# Editing a minibinder against a NifU family protein

The target is a NifU family protein from an Actinomycetes bacterium, possibly a single domain of it.

Target sequence: MSEQATLIEGNLTDLSTALAADGYRLSVADVSAHGLRLDIEALSDACPDCLVPPPVMETIVRAAIPDADRFTTIDITYPEAATTHG

Starting minibinder: EEEEEDDEDDEEIIRHVIKFYKRFIRRIRKRKRRRRRNRELIIKLLKLLLKVFERVMKEFGTGNKTLIKYKIELIKIIKRIE

All structures and outcomes here come from a structure prediction model, so real binding may differ.

## Design 1: Lys44 to Arg

Changing Lys44 to Arg, in the binder's second helix, is predicted to strengthen binding. The starting design has no reliable placement on the target, whereas this one docks with Arg44 in a salt bridge to target Asp14. Both side chains are positive, so arginine's longer reach and broader hydrogen-bonding group may make the difference. This design becomes the current lead.

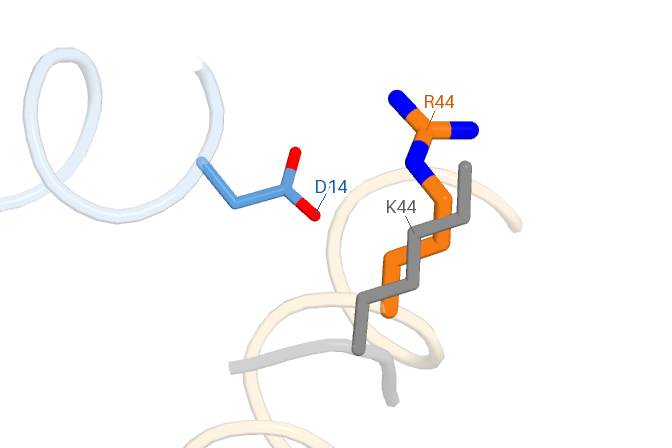
Lys44 to Arg beside target Asp14, with the old side chain gray, the new one orange and target residues blue. These views use one predicted model apiece and draw its polar contacts as dashes; the description keeps to bonds found in a majority of the models.

## Design 2: Phe20 to Val, Phe24 to His, Lys51 to Arg

Together, Phe20 to Val, Phe24 to His and Lys51 to Arg are predicted to weaken binding greatly. In the current lead, first-helix Phe20 rests against target Val52 and Ile60, while Phe24 grazes target Ala18 and second-helix Lys51 grazes target Ala63. The variant cannot be placed confidently. Lost hydrophobic bulk is a plausible cause, though no edit is isolated. None is kept.

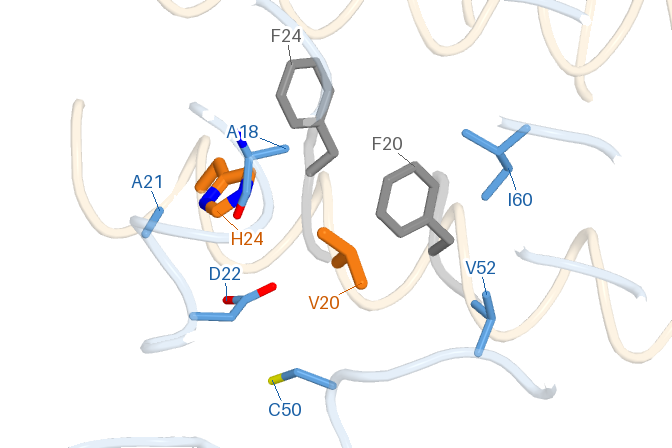
Phe20 to Val and Phe24 to His, with target Ala18, Ala21, Val52 and Ile60.

## Design 3: Val17 to Ala, Leu45 to Trp, Leu48 to Lys

Predicted binding weakens sharply with Val17 to Ala, Leu45 to Trp and Leu48 to Lys. Beforehand, first-helix Val17 brushes target Val56. On the second helix, Leu45 meets target Asp14, and Leu48 lies against target Leu15 and Ala64. No dependable pose remains, perhaps because lysine brings charge to a nonpolar patch or tryptophan crowds its surroundings. The current lead stands.

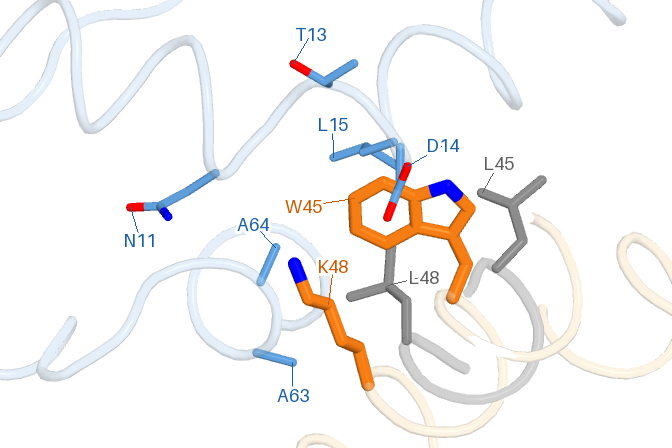
Leu45 to Trp and Leu48 to Lys, laid onto the earlier pose near target Asp14, Leu15, Ala63 and Ala64.

## Design 4: Ile13 to Asp, Phe20 to Tyr, Arg27 to Glu

The first-helix edits Ile13 to Asp, Phe20 to Tyr and Arg27 to Glu are predicted to weaken binding. In the current lead, Ile13 contacts target Val56, Phe20 covers target Val52 and Ile60, and Arg27 pairs with target Asp22 while hydrogen-bonding to the target's Ala21 backbone. Docking now becomes uncertain. Glu27 may repel Asp22, and the other edits add polarity to hydrophobic contacts. All are dropped.

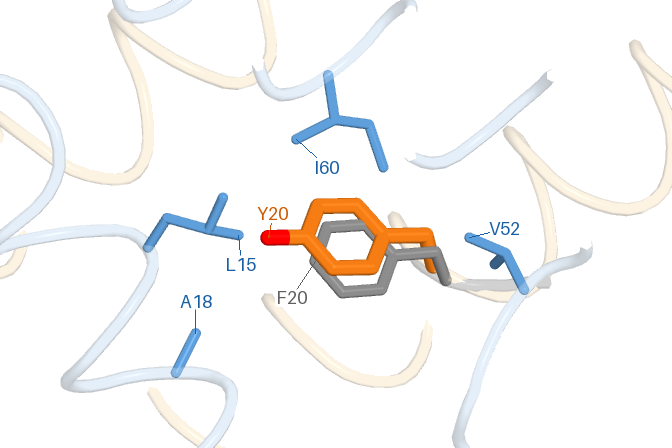
Phe20 to Tyr among target Leu15, Ala18, Val52 and Ile60.

## Design 5: Asp10 to Thr, Phe60 to Tyr

Pairing Asp10 to Thr in the first helix with Phe60 to Tyr in the second is predicted to strengthen binding. Neither position contacts the target consistently, before or after. Elsewhere, binder Phe20 trades target Ile60 for Leu15 and Leu19, binder Val17 picks up that Ile60, and binder Arg55 leaves target Ala63. The effect seems indirect, and the contacts do not reveal its origin. Both edits enter the current lead.

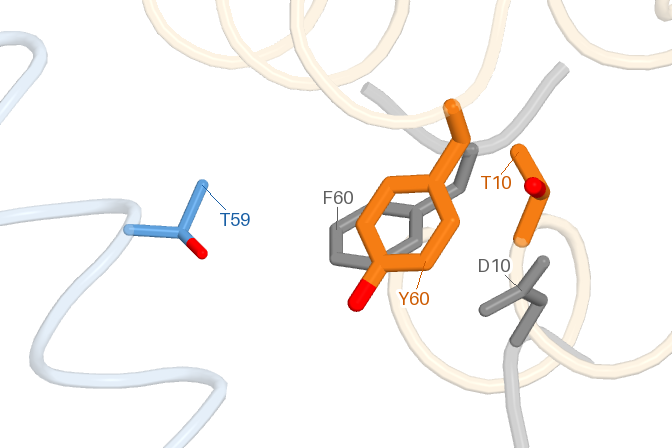
Phe60 to Tyr and Asp10 to Thr, shown with target Thr59.

## Design 6: Arg27 to Asn, Arg44 to His

With Arg27 to Asn and Arg44 to His, binding is expected to weaken. Asn27 only skims target Ala21, losing the backbone hydrogen bond and the salt bridge to target Asp22. His44 offers target Asp14 a hydrogen bond in place of a salt bridge, and binder Leu48 slips off target Ala64. Shorter, largely neutral side chains probably serve these aspartates less well. Both arginines stay.

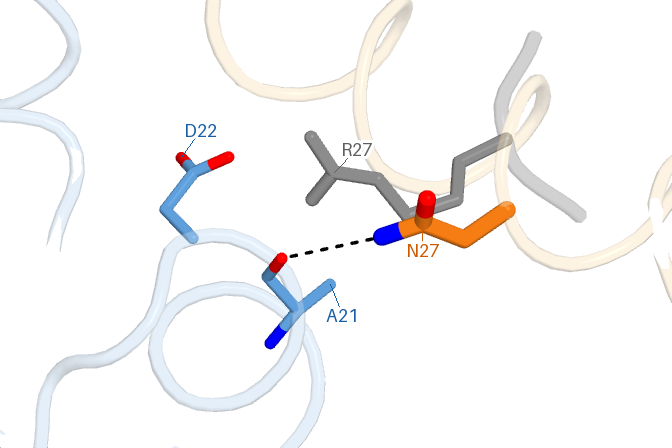
Arg27 to Asn next to target Ala21 and Asp22.

## Design 7: Arg55 to Glu

On its own, Arg55 to Glu is predicted to weaken binding severely. From the second helix, Arg55 lies along target Thr59 and Arg62, offsetting the nearby like charge with a salt bridge to target Asp69. With glutamate, the model finds no convincing pose. Repulsion from Asp69 may outweigh any attraction to Arg62. The edit is discarded.

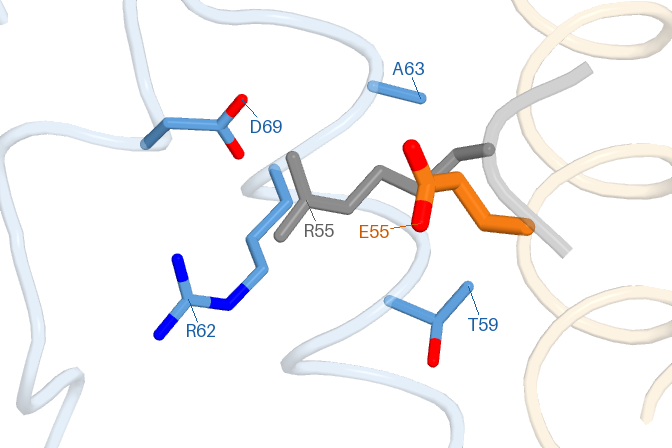
Arg55 to Glu, with target Thr59, Arg62, Ala63 and Asp69.

## Design 8: Arg27 to Leu, Leu48 to Phe, Val56 to Lys

Much weaker binding is predicted for Arg27 to Leu, Leu48 to Phe and Val56 to Lys. Previously, binder Leu48 sits against target Ala64 and binder Val56 just reaches target Thr59; afterward, the whole placement is unreliable. Leucine cannot reproduce the polar bonds from Arg27 to target Ala21 and Asp22, which may matter, but this design cannot separate the edits. The current lead is unchanged.

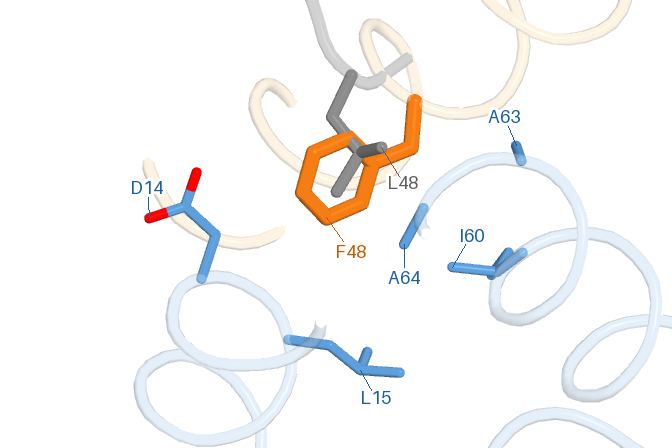
Leu48 to Phe near target Leu15, Ile60, Ala63 and Ala64.

## Design 9: Glu4 to Pro, Arg55 to Gln

Glu4 to Pro and Arg55 to Gln are jointly predicted to strengthen binding. Position 4, in a loop, has no lasting target contact either way. Gln55 gives up the salt bridge to target Asp69 but fits against target Thr59, Arg62 and Ala63 without a like-charge conflict. Binder Glu59 also gains packing and a hydrogen bond with target Thr59. Relief of repulsion may contribute, and both edits are carried forward.

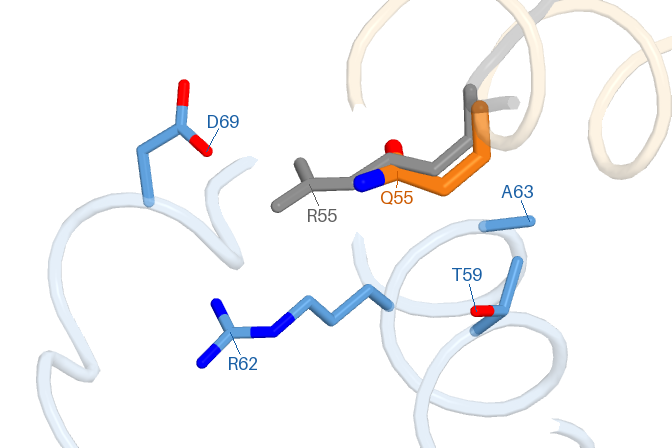
Arg55 to Gln beside target Thr59, Arg62, Ala63 and Asp69.

## Design 10: Leu48 to Phe

Made alone, Leu48 to Phe is predicted to strengthen binding. The ring keeps leucine's contact with target Ala64, while binder His16, Val17 and Phe20 lose contacts with target Val52, Ile60 and Ala18, respectively. These changes do not explain the gain, though a larger side chain may fill the nonpolar patch better. Phe48 joins the current lead, suggesting that the loss in Design 8 involves its companion edits.

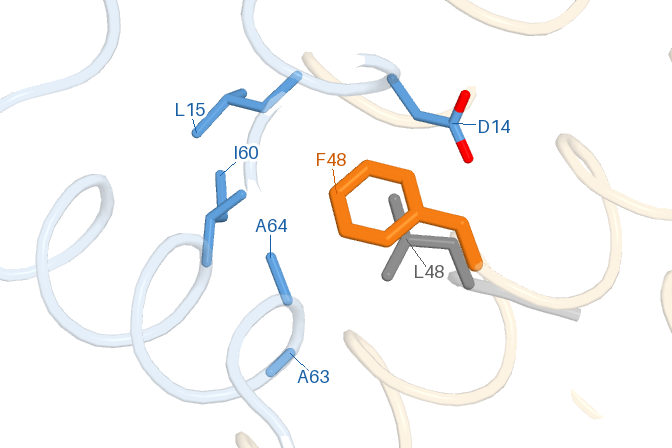
Leu48 to Phe, with target Asp14, Leu15, Ile60, Ala63 and Ala64.

## Design 11: Val56 to Ile, Tyr60 to Met

The model predicts that Val56 to Ile and Tyr60 to Met, both in the second helix, weaken binding. Ile56 retains valine's marginal contact with target Thr59, while Met60 loses tyrosine's. The first-helix contacts lost in Design 10 return, and binder Phe20 leaves target Ile60. No clear cause emerges, and neither edit is retained.

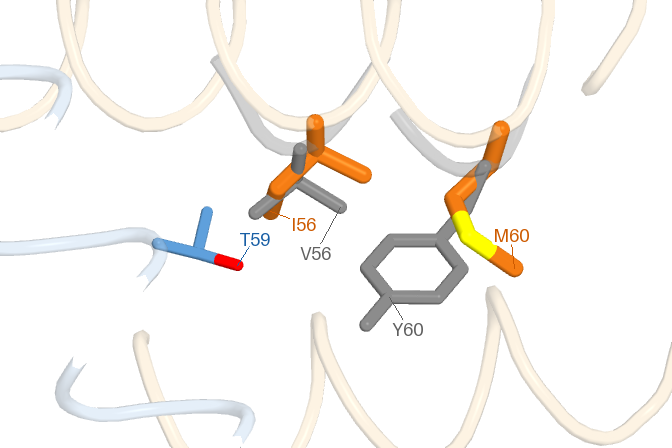
Val56 to Ile and Tyr60 to Met near target Thr59.

## Design 12: Gln55 to Arg

Reverting Gln55 to Arg is predicted to weaken binding. The salt bridge to target Asp69 returns, but so does the like charge beside target Arg62. Binder Glu59 loses its packing against target Thr59, although binder Arg27 regains its hydrogen bond to the target's Ala21 backbone. This isolates glutamine's advantage, which plausibly comes from conflicting with neither charged neighbor. Gln55 stays.

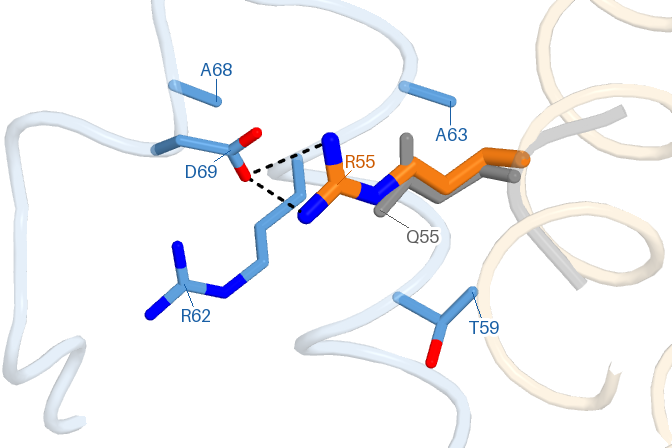
Gln55 to Arg among target Thr59, Arg62, Ala63, Ala68 and Asp69.

## Design 13: Ile13 to Thr, Leu45 to His, Glu82 to Gln

Predicted binding strengthens with Ile13 to Thr, Leu45 to His and Glu82 to Gln. Thr13 preserves the contact with target Val56, His45 preserves that with target Asp14, and the terminal residue still makes no stable contact. Binder His16, Val17 and Phe20 recover target Val52, Ile60 and Ala18, respectively, as Phe20 leaves Ile60. Design 11 shows the same shift with the opposite outcome, so it is not a sufficient explanation. Histidine may suit the aspartate better than leucine does, but it is not tested alone. All three edits pass into the current lead.

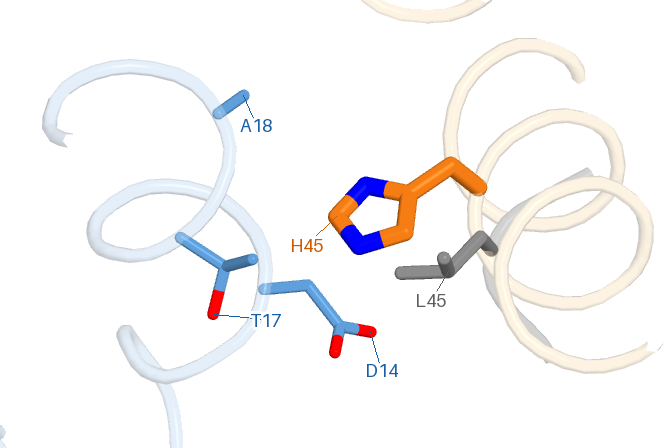
Leu45 to His beside target Asp14, Thr17 and Ala18.

## Design 14: Phe20 to Leu

The single edit Phe20 to Leu is predicted to weaken binding drastically. Phe20 spans target Leu15, Ala18, Leu19 and Val52, and with leucine the binder has no trustworthy pose. Hydrophobicity alone appears insufficient here: the ring's size and flat shape probably matter. Phe20 remains.

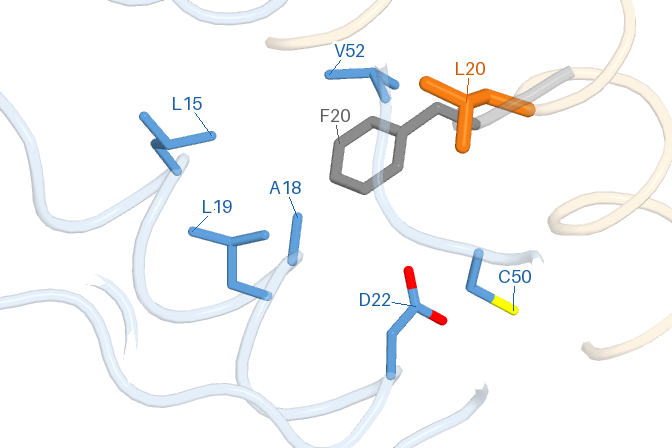
Phe20 to Leu, with target Leu15, Ala18, Leu19 and Val52.

## Design 15: Lys19 to Arg

Lys19 to Arg leaves predicted binding essentially unchanged. Neither side chain engages the target steadily from this first-helix position, and the charge is conserved, which likely explains the indifference. The current lead keeps Lys19.

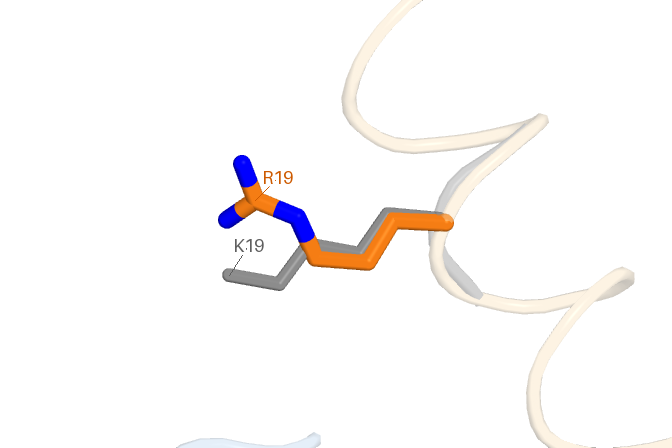
Lys19 to Arg, with no target residue close enough to draw.

## Design 16: Arg31 to Glu, Leu41 to Phe

Combining Arg31 to Glu with Leu41 to Phe is predicted to weaken binding. Loop position 31 has no persistent target contact in either form, while second-helix Phe41 gains one with target Thr17 that leucine lacks. The contacts do not account for the decline, though reversing a charge could act at a distance. Both edits are set aside.

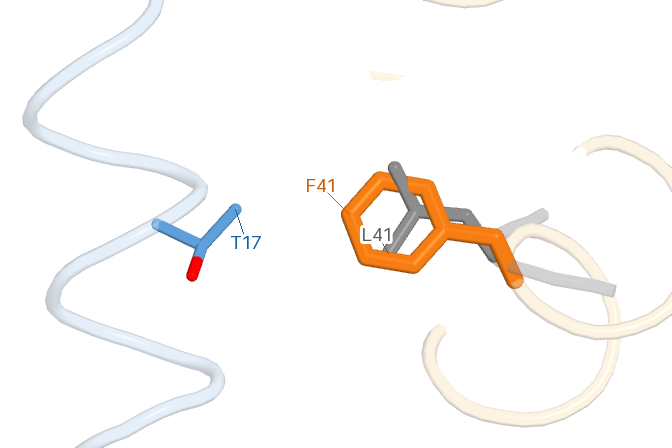
Leu41 to Phe next to target Thr17.

## The final design

Design 13 is the best overall, with far stronger predicted binding than the start and a confidently modelled interface. It carries Glu4 to Pro, Asp10 to Thr, Ile13 to Thr, Lys44 to Arg, Leu45 to His, Leu48 to Phe, Arg55 to Gln, Phe60 to Tyr and Glu82 to Gln.

Final sequence: EEEPEDDEDTEETIRHVIKFYKRFIRRIRKRKRRRRRNRELIIRHLKFLLKVFEQVMKEYGTGNKTLIKYKIELIKIIKRIQ

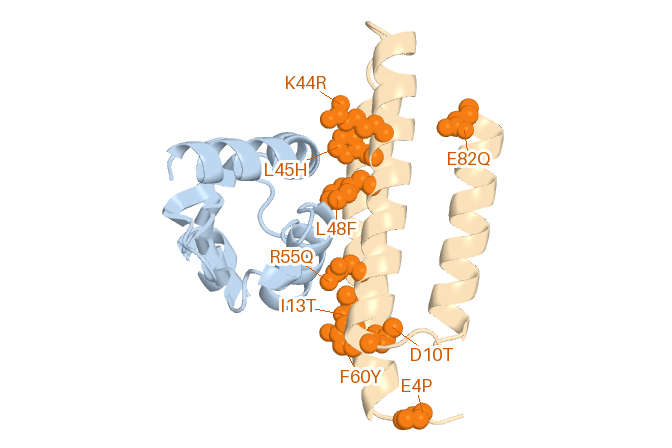
The final complex, with the target pale blue, the binder pale orange and side chains that differ from the start as orange spheres.

## What this target wants from a binder

The predictions favor an aromatic core. Binder Phe20 covers target Leu15, Ala18, Leu19 and Val52, and binder Phe48 covers target Leu15, Ile60, Ala63 and Ala64. Phenylalanine outperforms leucine at both positions. Binder Thr13, His16, Val17, Phe24 and Val52 extend the packing.

Around this core, the favored design sets long, positive side chains against the target's aspartates: Arg44 at Asp14, Arg23 and Arg27 at Asp22, and Lys58 at Asp69. Of these, only Arg44 is supported by an isolated edit. At binder position 55, near target Arg62 and Asp69, neutral glutamine fares best of the residues tried, with binder Glu59 hydrogen-bonding to target Thr59 nearby.

The predictions argue against shrinking Phe20 or placing a charge at position 55, especially a negative one. Less directly, combined edits caution against replacing Arg27 or putting lysine at position 48.